The target is the polar-differentiation response regulator DivK from Brucella suis.

Target sequence: MTKSVMIVEDNELNMKLFRDLIEASGYETIRTRSGLEALDLAREHHPDLILMDIQLPEVSGLEVTKWLKDDEELRHIPVIAVTAFAMKGDEERIRQGGCEAYISKPISVPRFIETIKSYLGDA

Starting nanobody, numbered sequentially rather than by an antibody scheme: QLQLVESGGGLVQAGGSLRLSCTASGSLYYMGWFRQGPGKEREFVAVIIIRSGRTYYVDSVKGRFTISRDNAKNTLYLQMNSLKSEDTAVYYCAAREKYGGDPQYWGKGTRVTVSS

In silico complex, binder last:
Amino acid sequence: MTKSVMIVEDNELNMKLFRDLIEASGYETIRTRSGLEALDLAREHHPDLILMDIQLPEVSGLEVTKWLKDDEELRHIPVIAVTAFAMKGDEERIRQGGCEAYISKPISVPRFIETIKSYLGDA
Amino acid sequence: QLQLVESGGGLVQAGGSLRLSCTASGSLYYMGWFRQGPGKEREFVAVIIIRSGRTYYVDSVKGRFTISRDNAKNTLYLQMNSLKSEDTAVYYCAAREKYGGDPQYWGKGTRVTVSS
């Protein structure tokens, strides 16, 4: 039974890095570059975890997370934010927006993997 | 080539209503509305996923704005009620043909001015 992570990330290099790390850890990935498509994908694929880049070009990842948490079918899926800013005030806004945790950019590979595993268990 | 033509903008008093329209030809995955206020960056307002009919809104317009589409006319609407001065902006229709990204096509915009 393979668990899956949906990755919402508009930057091609970040997407490749996140996909490679998650798939090397034994999980499957569902990928989109657009926050506007995220809920449709989550309904179709039922990911076990969502990795959400907060700084998306057309809509904030925090706004997309609000949509996810307002949706009775999708609100159970944990959301981990990815952000370039990890200052004290930013962390609280991210958590209050509905994200379970956050990962600051540039990412630490060991911390990235540990965070994903803490939500999904070992593959 | 897909063309998006907005209409319906104008001057309205605070508390009033306007309905924007956007006509589009072709097969679409989603359509949406964005706006750009004076001196500000363009921001998301609302989107409708064509196949499912699902809609999503930026928090500041929830309960006041309604996005909808008339399938027979290929026309997207934005019903804007309880307008505030903060809603003053040029409103842009946007669309994407196929799954896989952010909007591909943008209209030229229609101006909405909300006066107190």

All structures and effects described here are computed rather than measured, with each effect resting on how a prediction rates the modelled interface.

The first trial mutates binder Asp102 to Tyr in CDR3, and predicted binding is greatly reduced. The aspartate hydrogen-bonds to target Ser34 and lies against target Glu58 despite their shared charge. With tyrosine, the nanobody cannot be placed reliably, so a poor fit for the large ring is only an inference.

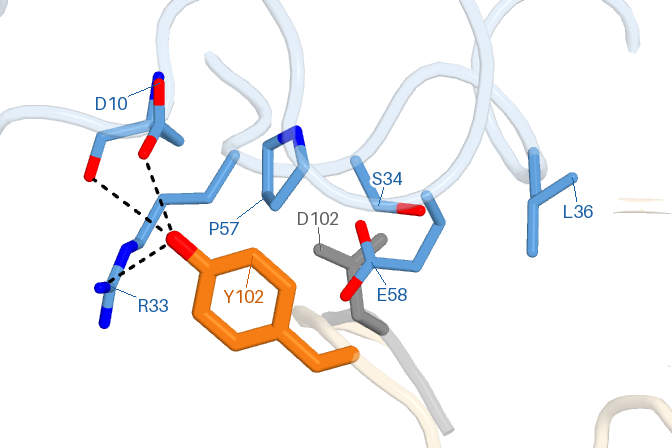
Binder Asp102 to Tyr near target Ser34 and Glu58, with the old side chain in gray, the new one in orange and target residues in blue. These views use one predicted model apiece and draw its polar contacts as dashes; a bond that most other predictions lack is treated as absent in the text.

The second trial, binder Arg51 to Ser in CDR2, leaves predicted binding essentially unchanged. Neither side chain holds a contact with DivK, which probably explains the indifference. Binder Tyr99 gains contacts with target Asp40 and the Leu41 backbone, but the starting design remains the incumbent.

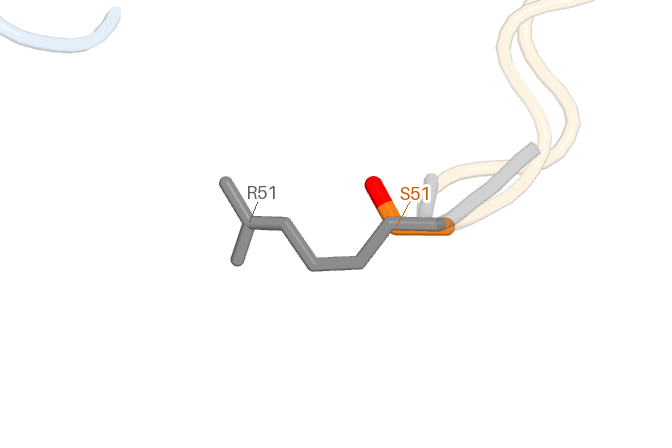
Binder Arg51 to Ser, with no target residue near enough to draw.

In the third trial, binder Gly101 to His comes out far behind in the prediction. This CDR3 glycine makes backbone hydrogen bonds to target Ser34 and Glu37, whereas the mutant has no dependable binding geometry. A loop that approaches so closely may have little room for a side chain.

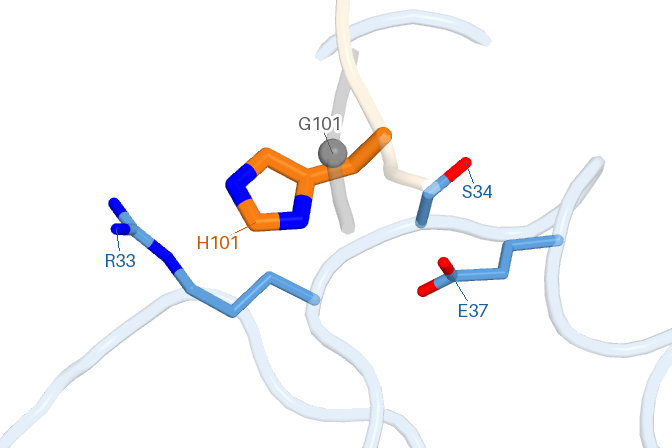
Binder Gly101 to His beside target Arg33, Ser34 and Glu37.

The fourth trial combines binder Tyr56 to Glu, Gly100 to His and Pro103 to Leu, and is computed to be about neutral. Position 56, just beyond CDR2, keeps target Trp67 but loses Leu39 and Arg43. In CDR3, position 100 loses its backbone hydrogen bond to target Glu37, and position 103 leaves target Leu36 and Glu58. The nanobody shifts, and new hydrogen bonds from its Tyr30 and Arg54 may compensate. The individual effects cannot be separated, and none of the mutations is kept.

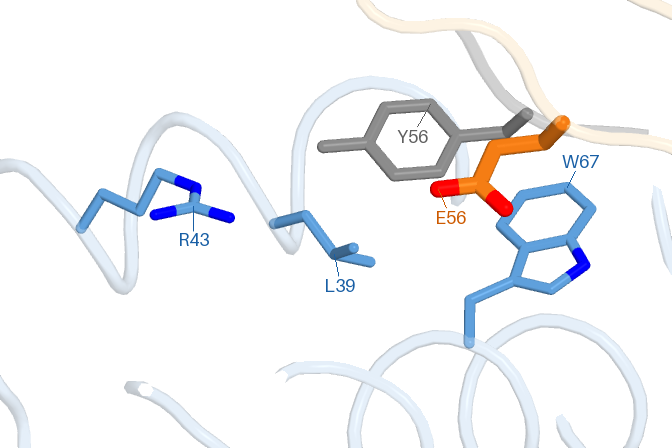
Binder Tyr56 to Glu with target Leu39, Arg43 and Trp67.

Binder Tyr99 to His, the fifth trial, is predicted to draw about level with the incumbent and is set aside. The CDR3 tyrosine rests against target Glu37 and Leu41, while histidine only grazes Glu37 and Asp40. The tyrosine's packing therefore seems to bring little net benefit.

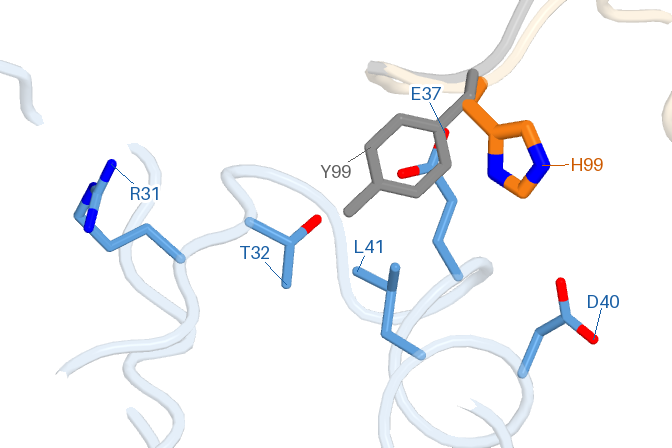
Binder Tyr99 to His near target Glu37, Asp40 and Leu41.

The sixth trial changes binder Arg96 to Tyr at the start of CDR3, with no appreciable effect on predicted binding. Arginine scarcely reaches target Glu37, and tyrosine settles against target Leu36 instead. Among other rearrangements, binder Phe44 loses that same leucine and binder Arg42 loses its salt bridge to target Glu58. Gains and losses plausibly cancel, and the incumbent stands.

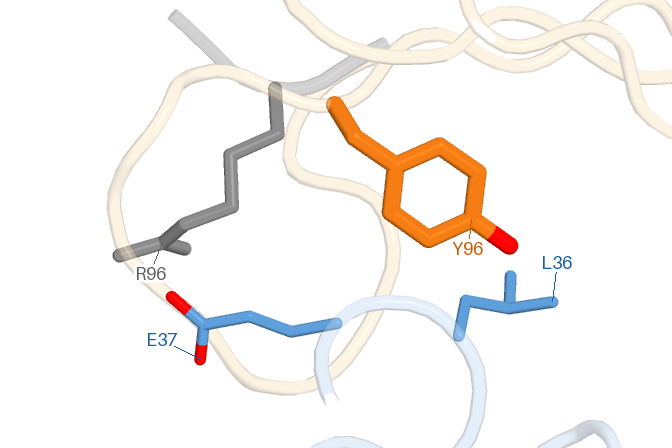
Binder Arg96 to Tyr with target Leu36 and Glu37.

In the seventh trial, binder Gly100 to Tyr is computed to be strongly unfavorable. Glycine offers a backbone hydrogen bond to target Glu37, and the mutant's placement is too uncertain to interpret. Since histidine is tolerated here alongside other mutations and a shifted pose, the cost may depend on the side chain and its context.

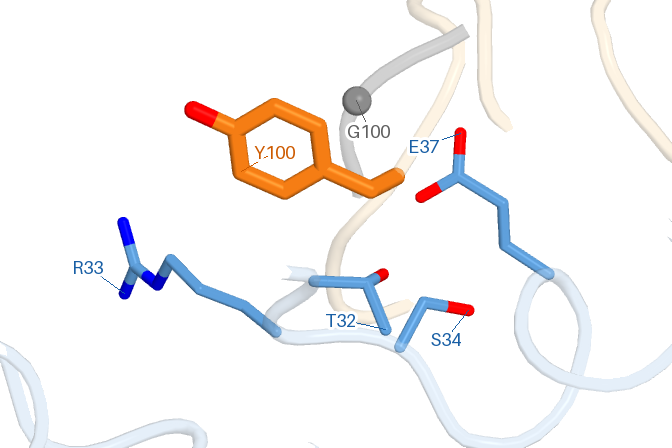
Binder Gly100 to Tyr near target Thr32, Arg33, Ser34 and Glu37.

The eighth trial, binder Gly101 to Asn, reduces predicted binding. The arrangement that bonds the glycine backbone to target Ser34 and Glu37 again gives way to an uncertain pose. Asparagine costs less than the larger histidine, consistent with tight space or a backbone conformation that suits glycine.

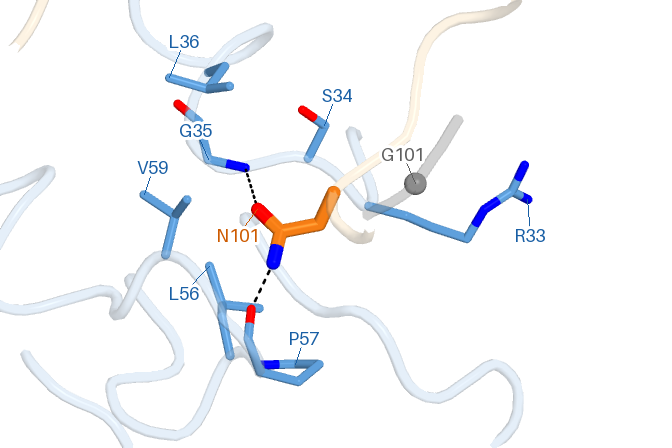
Binder Gly101 to Asn, with the old binder laid onto the new pose, near target Ser34, Gly35 and Leu36.

In the ninth trial, binder Tyr99 to Met comes out far ahead in the prediction and becomes the incumbent. Both residues lie against Glu37 and Leu41 on a target helix, so the contacts alone do not explain the gain. Flexible, nonpolar methionine may fit the leucine and the glutamate's carbon chain better than a rigid tyrosine or histidine ring.

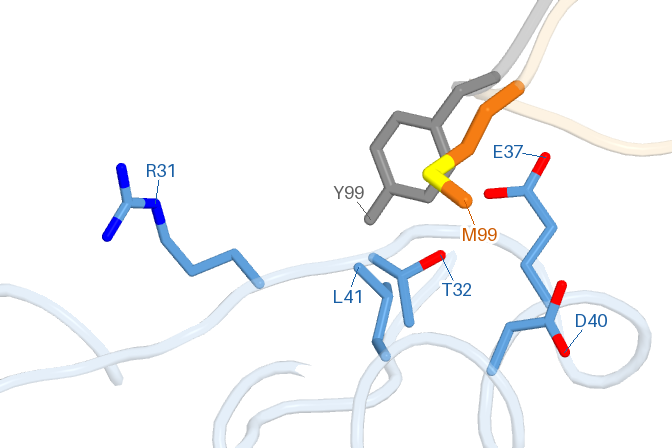
Binder Tyr99 to Met near target Glu37, Asp40 and Leu41.

The tenth trial mutates binder Arg54 to Trp in CDR2, and predicted binding falls sharply. Both side chains lean on target Arg43, and tryptophan removes a close pairing of positive charges, but binder Met99 loses contact with target Glu37. The bulky indole may disturb how the nanobody sits.

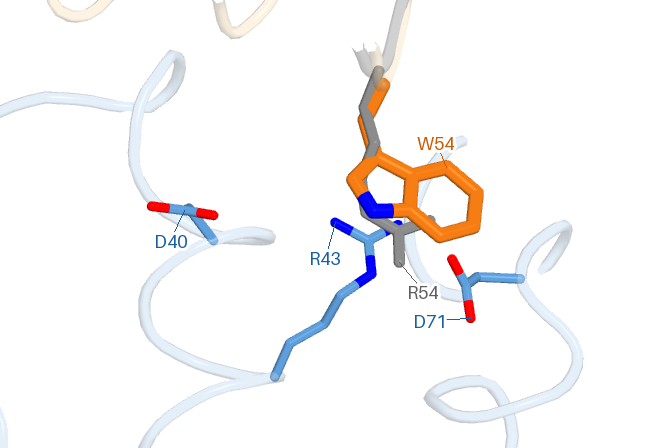
Binder Arg54 to Trp with target Asp40, Arg43 and Asp71.

Binder Arg96 to Lys, the eleventh trial, is computed to be favorable and is carried forward with Met99. Lysine forms a salt bridge with target Glu37, which arginine only brushes and tyrosine cannot pair with by charge. Binder Met99 also gains target Asp40. These additions apparently outweigh the loss of the binder's Arg42 salt bridge and Gly101 backbone hydrogen bonds.

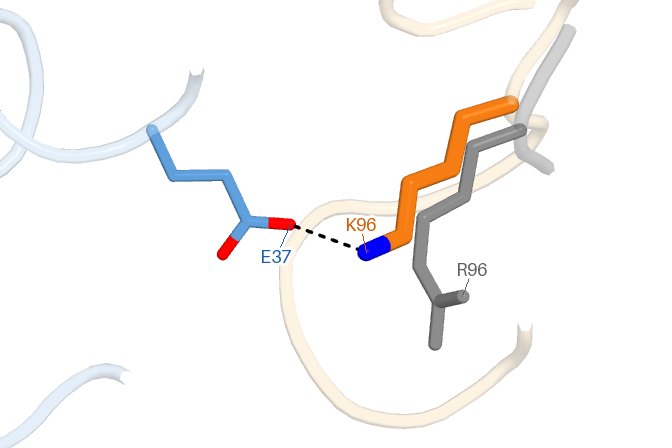
Binder Arg96 to Lys beside target Glu37.

The twelfth trial repeats binder Arg54 to Trp on the new incumbent, and it again comes out far behind in the prediction. Contact with target Arg43 persists, but binder Lys96 loses its salt bridge, and binder Val58 and Met99 lose some packing. Although polar contacts form elsewhere, the repeated result suggests that tryptophan suits this site poorly.

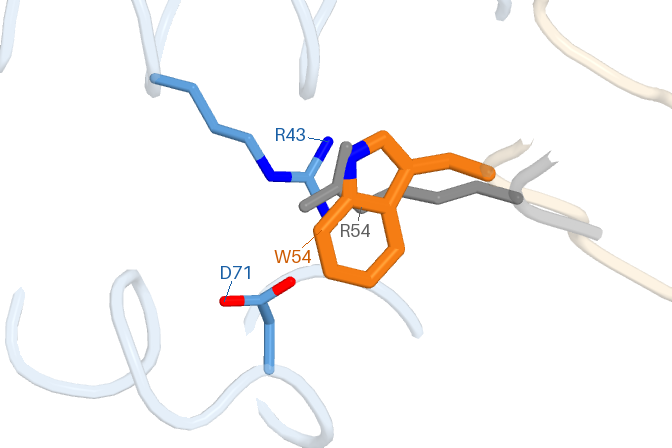
Binder Arg54 to Trp with target Arg43 and Asp71.

In the thirteenth trial, binder Pro103 to Thr leaves predicted binding much the same and is not retained. In the incumbent, the proline no longer has a stable contact with DivK, and threonine makes none either. A new salt bridge from binder Asp102 to target Arg33 accompanies the loss of a backbone hydrogen bond from binder Asp59 to target Glu63.

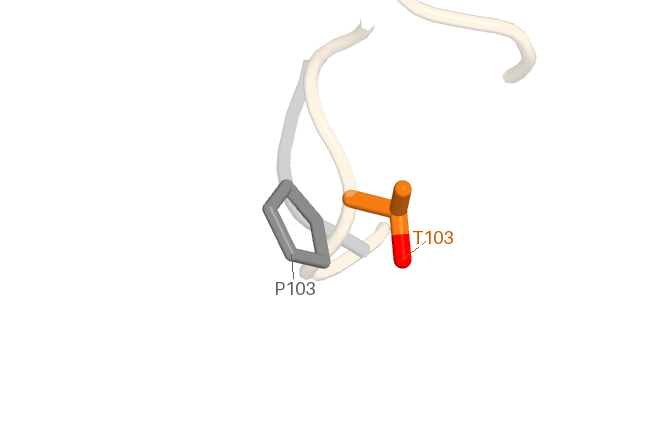
Binder Pro103 to Thr, with no target residue within drawing distance.

The fourteenth trial, binder Tyr56 to Leu, is computed to be highly unfavorable. Tyrosine spans target Leu39 and Trp67, whereas leucine reaches only Trp67. Binder Arg54 also moves from target Arg43 to Leu39, Asp40 and Asp71, and binder Lys96 loses its salt bridge. The ring's reach probably matters in this pose, although glutamate is tolerated in the shifted triple mutant of the fourth trial.

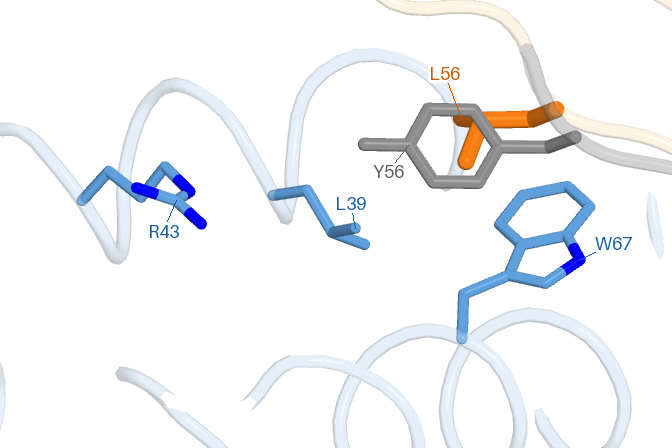
Binder Tyr56 to Leu with target Leu39, Arg43 and Trp67.

The fifteenth trial joins binder Arg51 to Lys, Glu97 to Lys and Asp102 to Glu, and predicted binding is slightly improved, so all three are kept. None of these CDR2 and CDR3 positions contacts DivK consistently before or after, and binder Met99 loses target Asp40. The contacts do not account for the small gain, and no single mutation can be credited.

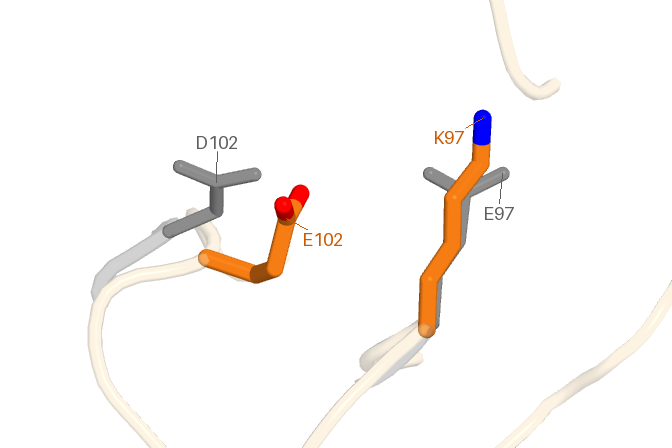
Binder Asp102 to Glu and Glu97 to Lys, with no target residue near enough to draw.

The sixteenth trial combines binder Tyr30 to Leu, Ile49 to Tyr and Lys98 to Arg, one in each CDR, and comes out about even in the prediction. Leu30 preserves contact with target Leu36, while Tyr49 turns a marginal contact with that residue into packing and a hydrogen bond to its backbone. Position 98 still only skims target Glu37. Binder Lys96 gains polar contacts, but binder Tyr29 and Phe44 lose some packing, perhaps offsetting the gains. The incumbent is retained.

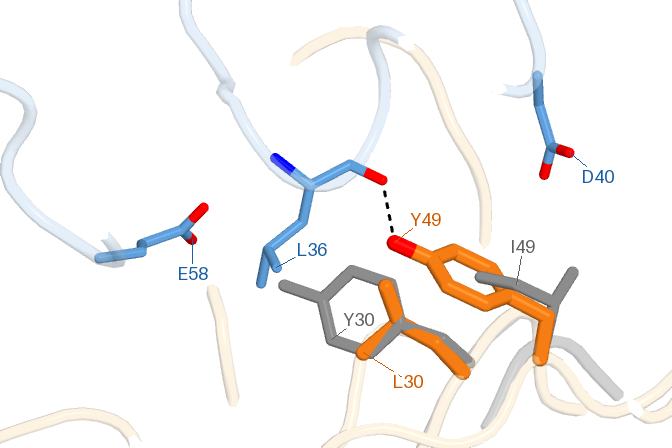
Binder Ile49 to Tyr and Tyr30 to Leu near target Leu36, Asp40 and Glu58.

The best design overall is that of the fifteenth trial, carrying Arg51 to Lys, Arg96 to Lys, Glu97 to Lys, Tyr99 to Met and Asp102 to Glu. Its interface is confidently modelled, and its predicted binding is far better than that of the start.

Final sequence: QLQLVESGGGLVQAGGSLRLSCTASGSLYYMGWFRQGPGKEREFVAVIIIKSGRTYYVDSVKGRFTISRDNAKNTLYLQMNSLKSEDTAVYYCAAKKKMGGEPQYWGKGTRVTVSS

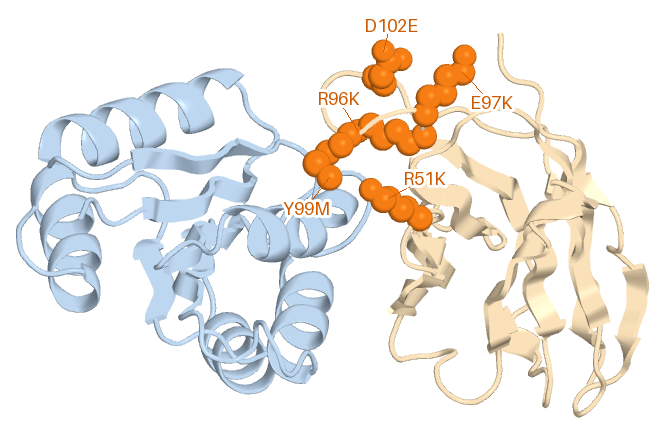
The whole final complex, with DivK in pale blue, the binder in pale orange and side chains that differ from the start as orange spheres.

Against DivK, the predictions favor a binder with a flexible nonpolar side chain, methionine, at position 99 against target Glu37 and Leu41, and a lysine at 96 to pair with Glu37. They also favor keeping binder Tyr56 across target Leu39 and Trp67, and binder Arg54 over tryptophan despite the nearby target Arg43. The rest of the modelled interface, largely untested by mutation, places the binder's aromatic Tyr29, Tyr30, Phe34 and Phe44 over target Leu36, Glu37, Glu58 and Trp67, with salt bridges from binder Asp59 and Lys62 to target Lys66 and Asp70, respectively.

The predictions disfavor tryptophan at binder position 54, leucine at 56, tyrosine at 100 or 102, and histidine or asparagine at 101. In that stretch of CDR3, the best-supported choice is a pair of glycines followed by an acidic residue.